# Side-chain edits in a minibinder against a bacterial MPN domain-containing protein

A binder for this site on a bacterial MPN domain-containing protein had to cover exposed nonpolar and aromatic side chains while accommodating the charged groups among them. Much of that surface lay in loops, and burying a charge there without a partner could cost more than the nearby packing returned.

Target sequence: MALPTLVIRADAETGIRRHGREAYPHECCGALFGRDQLVTEAFALPNATEEGARRRFLVRPVDYRAAERRAIELGEELVGFYHSHPDHPARPSRYDLDHAWPVFAYVIVSVEGGNPVALTSWRLREDRSAFDEEPVAVEPDSEKKTGDGRQETGEA

Starting minibinder, 66 residues: QKKPAIVYYMDNNGKRYRFDSYFDLQEAVIEAYRSGKLSKDVKLYLEKKGKLYPGPIPHILPFAKQ

This is the structural model for those sequences.
């Protein structure tokens, strides 16, 4: 089954990789905001798993609340989650399958020896039977303006 | 508008409860568990763009026991 491509803005993809690098050798996780198949922001979340747990992540309800408030402020939607796999492939575990929702993207970044070496995305089938990998593309950043019109300008 | 893009449901003890956020769903599941009212047959759902998707079995016991 061919899934549509998940498009991630370059600054969000960089943020995911940086988070994975900074948390190594521990798993990191976060929320993905945007719309449909477009990720415009990655929002880091505390991983509530017990110290030393390497095979999964947990997000406390209160930490998830902060992420949802951020999405509302930006006029964005929750489109998925990310987490890192220190020294393991970027493939979802059975635990990930048992705890996932079908409509979200699940992005996994593999961090080998502290280096983010692979980034993949997965979607749980509607009947919850398996994850299917979706292609990932990184969209170049566009210049963003603040609410008062400031922007870094250069001529293109 | 402030209409949520995703709506969550908890089907518990023959009744459906609606939540506009995942946080609210999680809090409701935890409260039902702590009060002894969470059915073993509880089912969670998510609705997006008019389509209903089955959710996971609640795996929140670590948070509910704190």
């Amino acid at each position: 089954m061919a899934l549509p491509t998940l498009v991630i803005r370059a600054d969000a993809e960089t943020g995911i990789r940086r988070h994975g690098r900074e948390a190594y050798p521990h798993e990191c996780c976060g929320a993905l905001f945007g719309r449909d198949q477009l990720v415009t922001e990655a929002f880091a979340l505390p991983n509530a798993t017990e110290e030393g747990a390497r095979r999964r992540f947990l997000v406390r309800p209160v930490d998830y609340r902060a992420a949802e408030r951020r999405a509302i402020e930006l006029g964005e939607e929750l489109v998925g989650f990310y987490h890192s796999h220190p020294d393991h492939p970027a493939r979802p575990s059975r635990y990930d399958l048992d705890h996932a929702w079908p409509v979200f993207a699940y992005v996994i970044v593999s961090v080998e020896g502290g280096n983010p070496v692979a980034l993949t995305s997965w979607r749980l089938r509607e009947d919850r039977s398996a994850f299917d990998e979706e292609p990932v593309a990184v969209e170049p950043d566009s210049e963003k303006k603040t609410g008062d019109g400031r922007q870094e300008t250069g001529e293109a | 508008q402030k209409k949520p893009a995703i709506v969550y449901y908890m089907d518990n003890n023959g009744k459906r409860y609606r939540f506009d956020s995942y946080f609210d769903l999680q809090e409701a599941v935890i409260e039902a568990y702590r009060s002894g009212k969470l059915s073993k047959d509880v089912k969670l759902y998510l609705e997006k763009k008019g389509k209903l998707y089955p959710g996971p079995i609640p795996h929140i016991l670590p948070f509910a026991k704190q």

All structures, and all gains or losses in binding, were estimated by computation rather than measured. Each variant was made from, and compared with, the best design up to that point, called the parent. Residues belong to the binder unless assigned to the target.

## Lys48His

Lys48His, in strand 3, was expected to give a much weaker binder. The lysine had only grazed target Val103, yet the variant could not be placed reliably on the target. So marginal a contact did not explain the loss, and the starting design remained the parent.

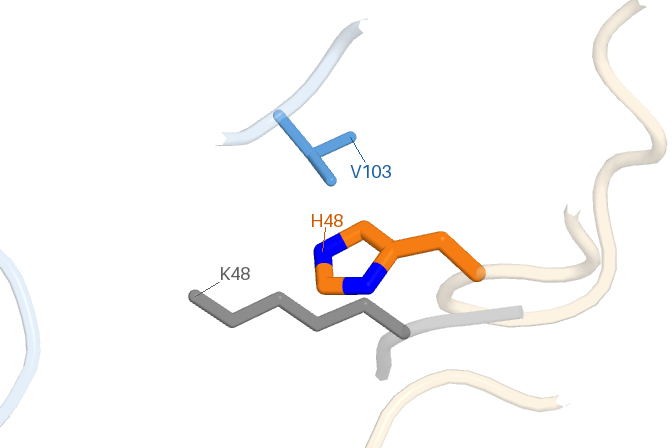
Lys48His beside target Val103, with the old side chain in gray, the new one in orange and the target residue in blue. In every panel, a dashed line is a polar contact in that particular model; the text follows the consensus of the predictions, so the two can differ.

## Phe23Tyr and Pro58Ala

The variant carrying Phe23Tyr and Pro58Ala was expected to be a stronger binder. In helix 1, Tyr23 preserved the packing against target Pro61 and Arg65, adding a hydrogen bond to that arginine and a backbone hydrogen bond to target Glu68. Loop residue 58, previously without a lasting contact, now lay against target His99 and formed a backbone hydrogen bond to it. Pro56 also reached target Ala100, while His59 and Pro62 met target Leu58.

Tyrosine adds a hydroxyl to the ring, and replacing proline frees a backbone NH, so either edit could have helped. Both were carried forward.

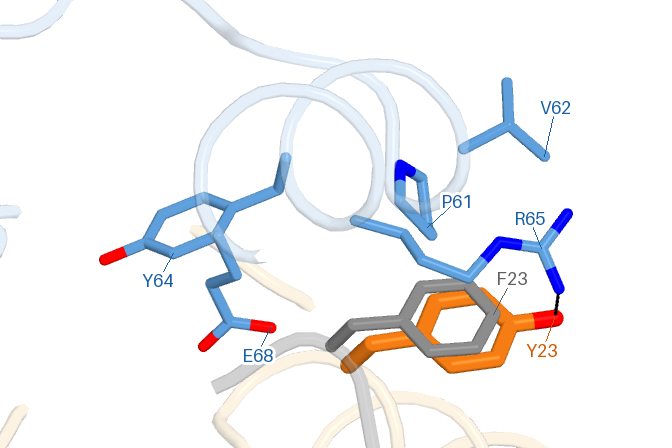
Phe23Tyr with target Pro61, Arg65 and Glu68.

## His59Pro

His59Pro alone was predicted to strengthen binding. The loop histidine had touched target Leu58 and His99 and hydrogen-bonded to the backbone of target Val59, whereas proline retained only the contact with target His99. The contacts therefore did not account for the gain; proline may have stiffened the loop in a suitable shape. This variant became the parent.

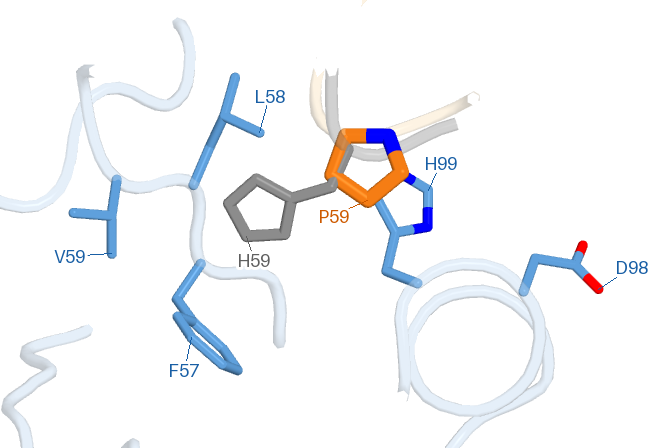
His59Pro with target Leu58, Val59 and His99.

## Arg18Glu, Tyr23Phe and Pro59Phe

A much weaker binder was expected from Arg18Glu, Tyr23Phe and Pro59Phe together. Position 18, in strand 2, made no persistent contact in either form, and Phe23 still rested against target Pro61 and Arg65. Phe59, however, only brushed target His99, where proline had packed. Ile6 and Leu46 also left target Phe104, and Tyr8 left target Trp101. The bulky ring may have disturbed the loop, although no edit was isolated. None was kept.

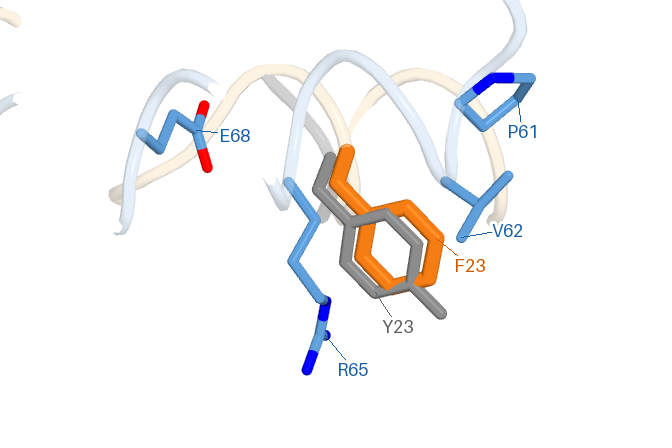
Tyr23Phe with target Pro61, Arg65 and Glu68.

## Pro54Glu, Pro59Ser and Phe63Tyr

Combining Pro54Glu, Pro59Ser and Phe63Tyr sharply weakened predicted binding, so the parent stood. Glu54, in strand 4, and Ser59 preserved the prolines' contacts with target Arg128 and His99, respectively. In helix 2, Tyr63 stayed on target Leu58, Arg60 and Pro61 but lost target Ala48 and Val59, suggesting that the hydroxyl fitted poorly. Elsewhere, packing on target Trp101 and Phe104 shifted from strand residues toward helix 1.

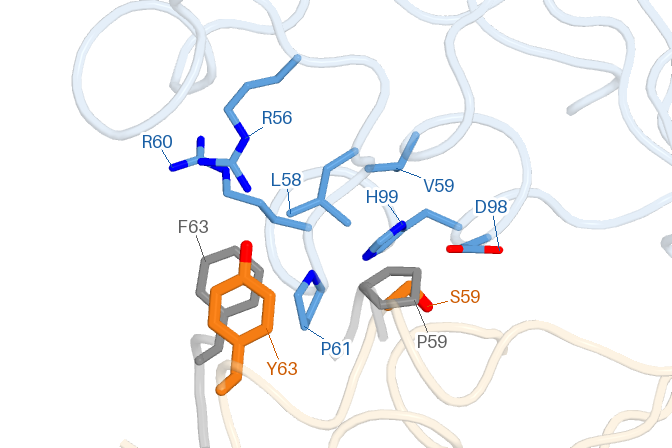
Phe63Tyr and Pro59Ser with target Leu58, Val59, Arg60, Pro61 and His99.

## Tyr45Asp, Lys51Tyr and Phe63Lys

With Tyr45Asp, Lys51Tyr and Phe63Lys, the design was expected to be a far weaker binder. No dependable complex emerged. In the parent, Tyr45 had skimmed target Trp101, Lys51 had formed a salt bridge with target Glu126, and Phe63 had covered target Ala48 and Leu58 through Pro61. Removing an ion pair and putting a charge on a largely nonpolar patch were both plausible costs. The edits were dropped.

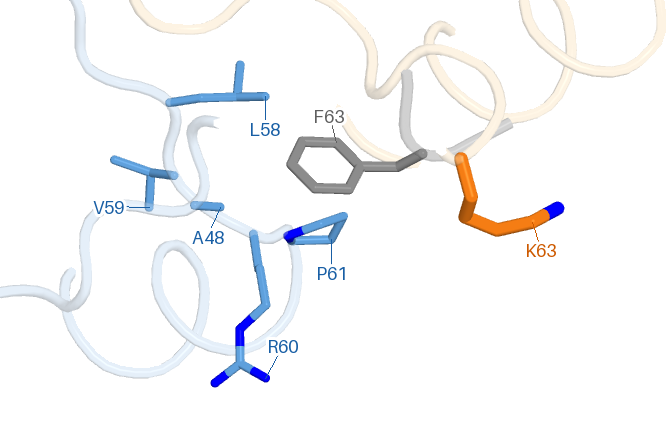
Phe63Lys, superimposed on the parent's pose, with target Ala48 and Leu58 through Pro61.

## Gly55Ala and Pro59Ser

The loop edits Gly55Ala and Pro59Ser were predicted to make a much weaker binder and were not retained. Ala55 settled against target Trp101, which glycine had scarcely reached, but Ser59 only grazed target His99. Pro54 also lost its packing and backbone hydrogen bond with target Arg128. Glycine and proline both have unusual backbone preferences, so replacing them may have reshaped the loop.

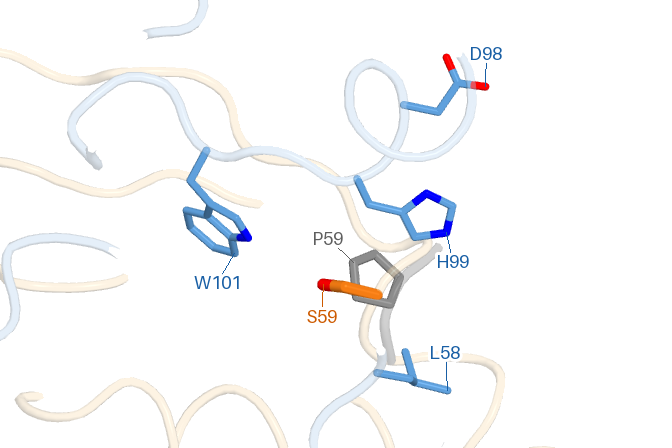
Pro59Ser with target Leu58, His99 and Trp101.

## Pro56Tyr

On its own, Pro56Tyr was expected to weaken binding greatly. This loop proline had nestled among target His99, Ala100, Trp101 and Arg128, and the tyrosine variant had no well-defined binding position. The site probably suited a compact ring on a constrained backbone, neither of which tyrosine could supply. Pro56 stayed.

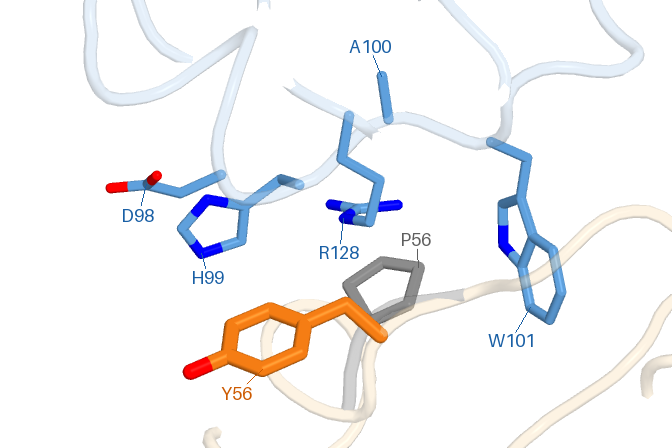
Pro56Tyr with target His99, Ala100, Trp101 and Arg128.

## Tyr45Met and Pro59Ile

Predicted binding fell steeply with Tyr45Met and Pro59Ile, leaving the parent in place. Met45, in strand 3, touched target Trp101 as lightly as tyrosine had, Ile59 packed against target His99 as proline had, and Leu25 gained contact with target Trp101. These contacts offered no explanation, although a loss of proline's backbone restraint would fit the result.

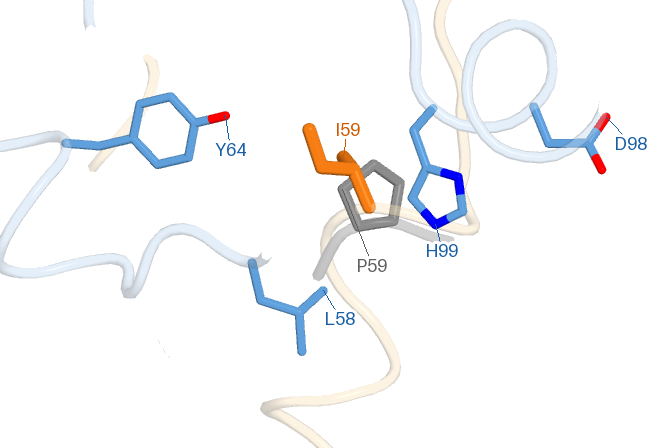
Pro59Ile with target Leu58, Asp98 and His99.

## Val7Leu, Gln26Met and Lys48His

Val7Leu, Gln26Met and Lys48His together were expected to yield a stronger binder. In helix 1, Met26 kept glutamine's contact with target Pro61 and extended to target Tyr64, plausibly because a flexible nonpolar chain suited both rings. Leu7, in strand 1, now brushed target Trp101, and His48 packed against target Val103. Tyr22 gained target Glu68 and Phe104, and Tyr23 gained target Val62, although Ile6 lost target Phe104 and both Tyr8 and Leu46 lost target Trp101.

Lys48His had been strongly unfavorable alone in the starting design, so either its effect depended on context or the other edits outweighed it. All three entered the new parent.

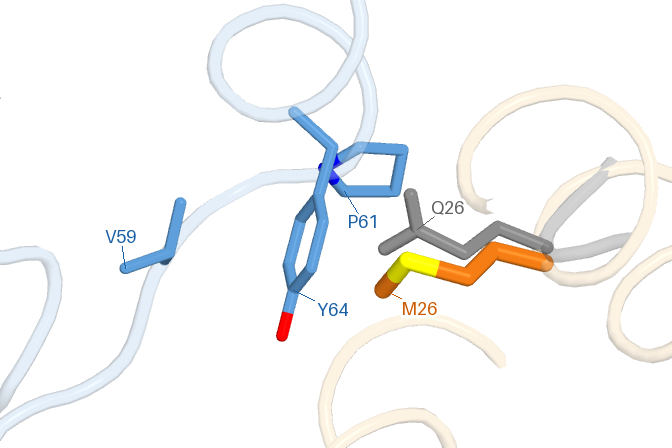
Gln26Met with target Val59, Pro61 and Tyr64.

## Lys2His, Tyr22Asn and Phe63Leu

The variant with Lys2His, Tyr22Asn and Phe63Leu was expected to be a much weaker binder and was discarded. Its placement on the target was uncertain. Lys2 had been peripheral, but Tyr22 had spanned target Tyr64, Glu68, Leu78, Trp101 and Phe104, and Phe63 had covered target Leu58 through Pro61. The smaller side chains probably could not replace these rings, though their separate costs were unresolved.

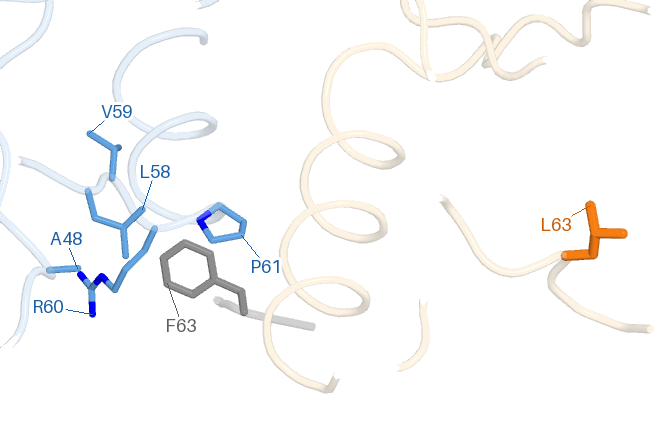
Phe63Leu, superimposed on the parent's pose, with target Ala48 and Leu58 through Pro61.

## Phe63His

Phe63His was enough by itself to make predicted binding far weaker. Histidine remained against target Leu58, Arg60 and Pro61 but exchanged packing on target Val59 for a hydrogen bond to its backbone. Farther away, Tyr22 lost its packing on target Glu68 and Phe104. The patch appeared to favor a nonpolar phenyl ring over a smaller polar one, even with the added bond. Phe63 was retained.

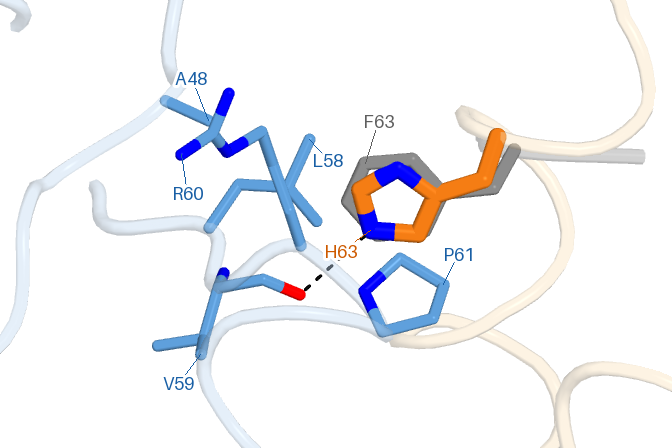
Phe63His with target Leu58, Val59, Arg60 and Pro61.

## Leu7Ile, Ser21Thr and Ala58Lys

A far weaker binder was predicted for Leu7Ile, Ser21Thr and Ala58Lys. Positions 7 and 21 remained at the fringe of the interface. Lys58 kept alanine's packing against target Asp98 and His99 and added a salt bridge to the aspartate. However, Tyr22 no longer packed against target Glu68 and Phe104, nor Tyr23 against target Val62. The new ion pair may have been worth less than that helix packing, and the parent was kept.

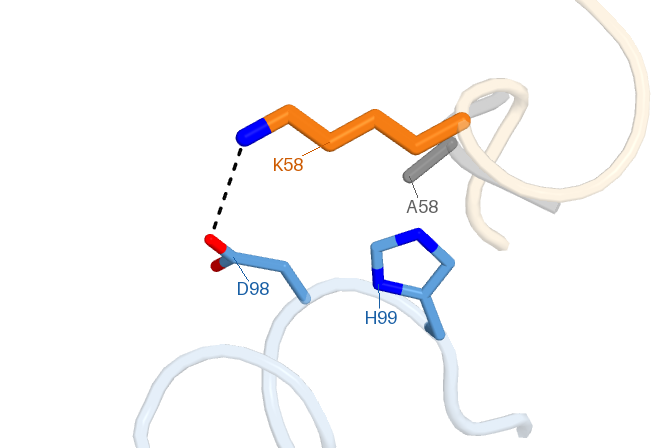
Ala58Lys with target Asp98 and His99.

## Met26Gly and Pro56Gln

Met26Gly with Pro56Gln was expected to produce a much weaker binder, and neither was adopted. The variant had no reliable bound arrangement. Glycine removed the side chain that had bridged target Pro61 and Tyr64 and may have destabilized helix 1. Glutamine put a flexible polar chain where proline had fitted among target His99, Ala100, Trp101 and Arg128. Either edit might have caused the loss.

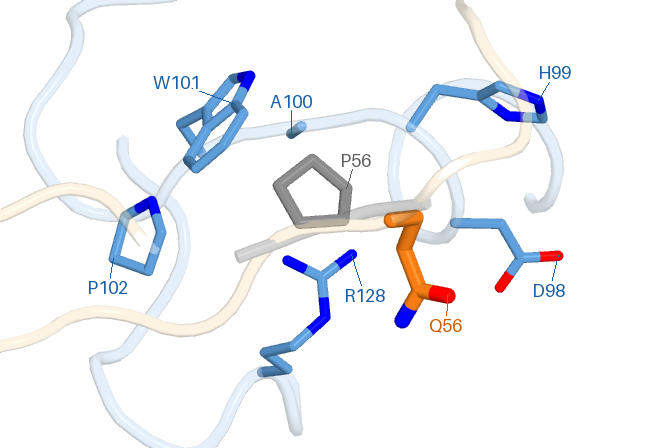
Pro56Gln with target His99, Ala100, Trp101 and Arg128.

## Tyr23Phe, Met26Ala and Pro59Ser

Expected binding was much weaker after Tyr23Phe, Met26Ala and Pro59Ser. Phe23 preserved the ring's packing but lacked the hydrogen bonds to target Arg65 and Glu68. Ala26 fell short of target Tyr64, and Ser59 only skimmed target His99 and Trp101, where proline had packed. Gains elsewhere, including a backbone hydrogen bond from Ala58 to target His99, evidently did not compensate. The parent was unchanged.

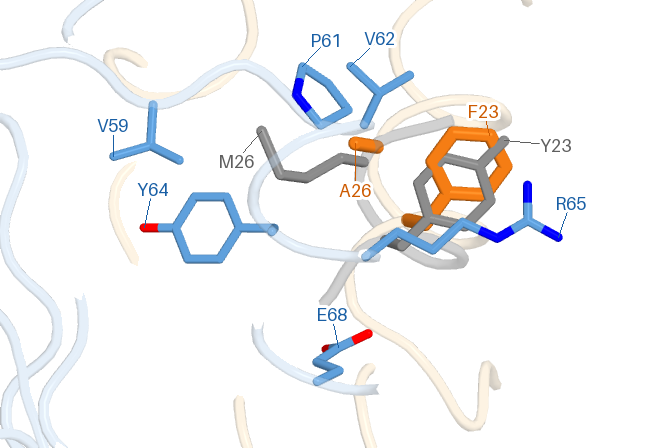
Tyr23Phe and Met26Ala with target Pro61, Tyr64, Arg65 and Glu68.

## Leu7Ile, Ser21Thr and Pro54Glu

Leu7Ile, Ser21Thr and Pro54Glu gave a variant expected to be a far weaker binder, which was set aside. Ile7 had no lasting contact, Thr21 remained marginal, and Glu54 traded packing against target Arg128 for a backbone hydrogen bond. Tyr22 and Tyr23 lost the same packing as in the earlier variant containing Leu7Ile and Ser21Thr, so those edits may have shifted helix 1, although neither was tested alone.

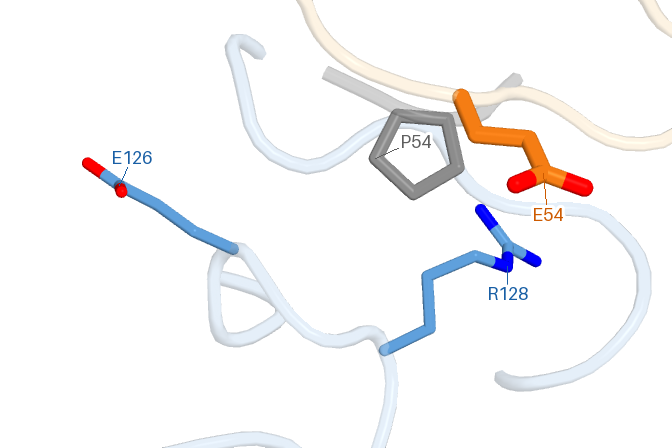
Pro54Glu with target Glu126 and Arg128.

## Leu7Phe, Glu27Leu and Pro54Ala

Together, Leu7Phe, Glu27Leu and Pro54Ala were predicted to weaken binding greatly. Phe7 made fuller contact with target Trp101, while Leu27, like the glutamate in helix 1 before it, hardly reached target Pro61. Ala54 formed a backbone hydrogen bond to target Arg128 without proline's packing. Helix 1 again lost packing against target Val62, Glu68 and Phe104, perhaps outweighing the new aromatic contact. No edit was carried forward.

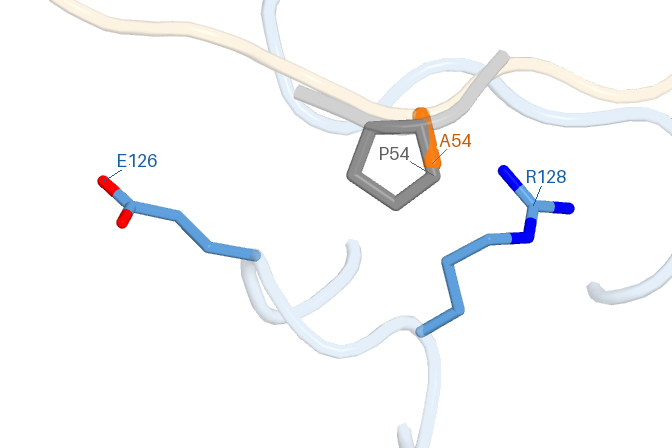
Pro54Ala with target Glu126 and Arg128.

## Pro54Glu

Pro54Glu alone was expected to give a weaker binder, though by less than the combinations containing it. Glu54 kept the packing against target Arg128 and added a backbone hydrogen bond. Elsewhere, Tyr23 lost its hydrogen bond to target Arg65, Leu46 moved from target Pro102 to target Trp101, and Pro59 lost that tryptophan. Proline may have helped by holding strand 4 and the following loop in shape, and it was retained.

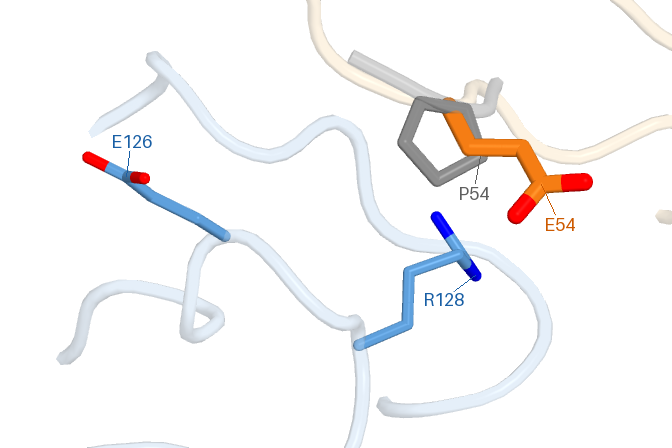
Pro54Glu beside target Glu126 and Arg128.

## The resulting design

The best design overall carried Val7Leu, Phe23Tyr, Gln26Met, Lys48His, Pro58Ala and His59Pro. It was expected to be a much stronger binder than the starting design, and its interface was modelled with confidence.

Final sequence: QKKPAILYYMDNNGKRYRFDSYYDLMEAVIEAYRSGKLSKDVKLYLEHKGKLYPGPIAPILPFAKQ

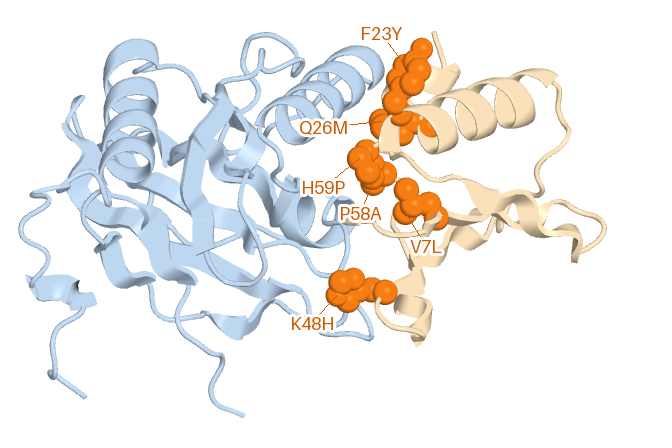
The whole final complex, with the target in pale blue, the binder in pale orange and side chains that differ from the start as orange spheres.

## What this target wanted from a binder

The predictions favored aromatic and nonpolar side chains on the binder's helices. Tyr22 covered the surface around target Tyr64, Trp101 and Phe104, Tyr23 combined packing with hydrogen bonds to target Arg65 and Glu68, and Met26 was long enough to span target Pro61 and Tyr64. At position 63, against target Leu58 through Pro61, phenylalanine was preferred to histidine directly, and variants containing tyrosine, leucine or lysine also fared poorly.

Along target Asp98 through Trp101 and Arg128, the predictions favored compact side chains and a restrained backbone: proline at 54, 56 and 59, each supported by a single-edit variant, and, less certainly, alanine at 58. Leu46, His48 and Tyr53 covered target Pro102 and Val103, and Lys51 paired with target Glu126, although the need for these particular side chains was not established.

The predictions argued against shrinking the helix anchors, making position 63 polar, or replacing those prolines with bulky or flexible residues. An added hydrogen bond or salt bridge did not improve predicted binding in the variants that also lost established packing.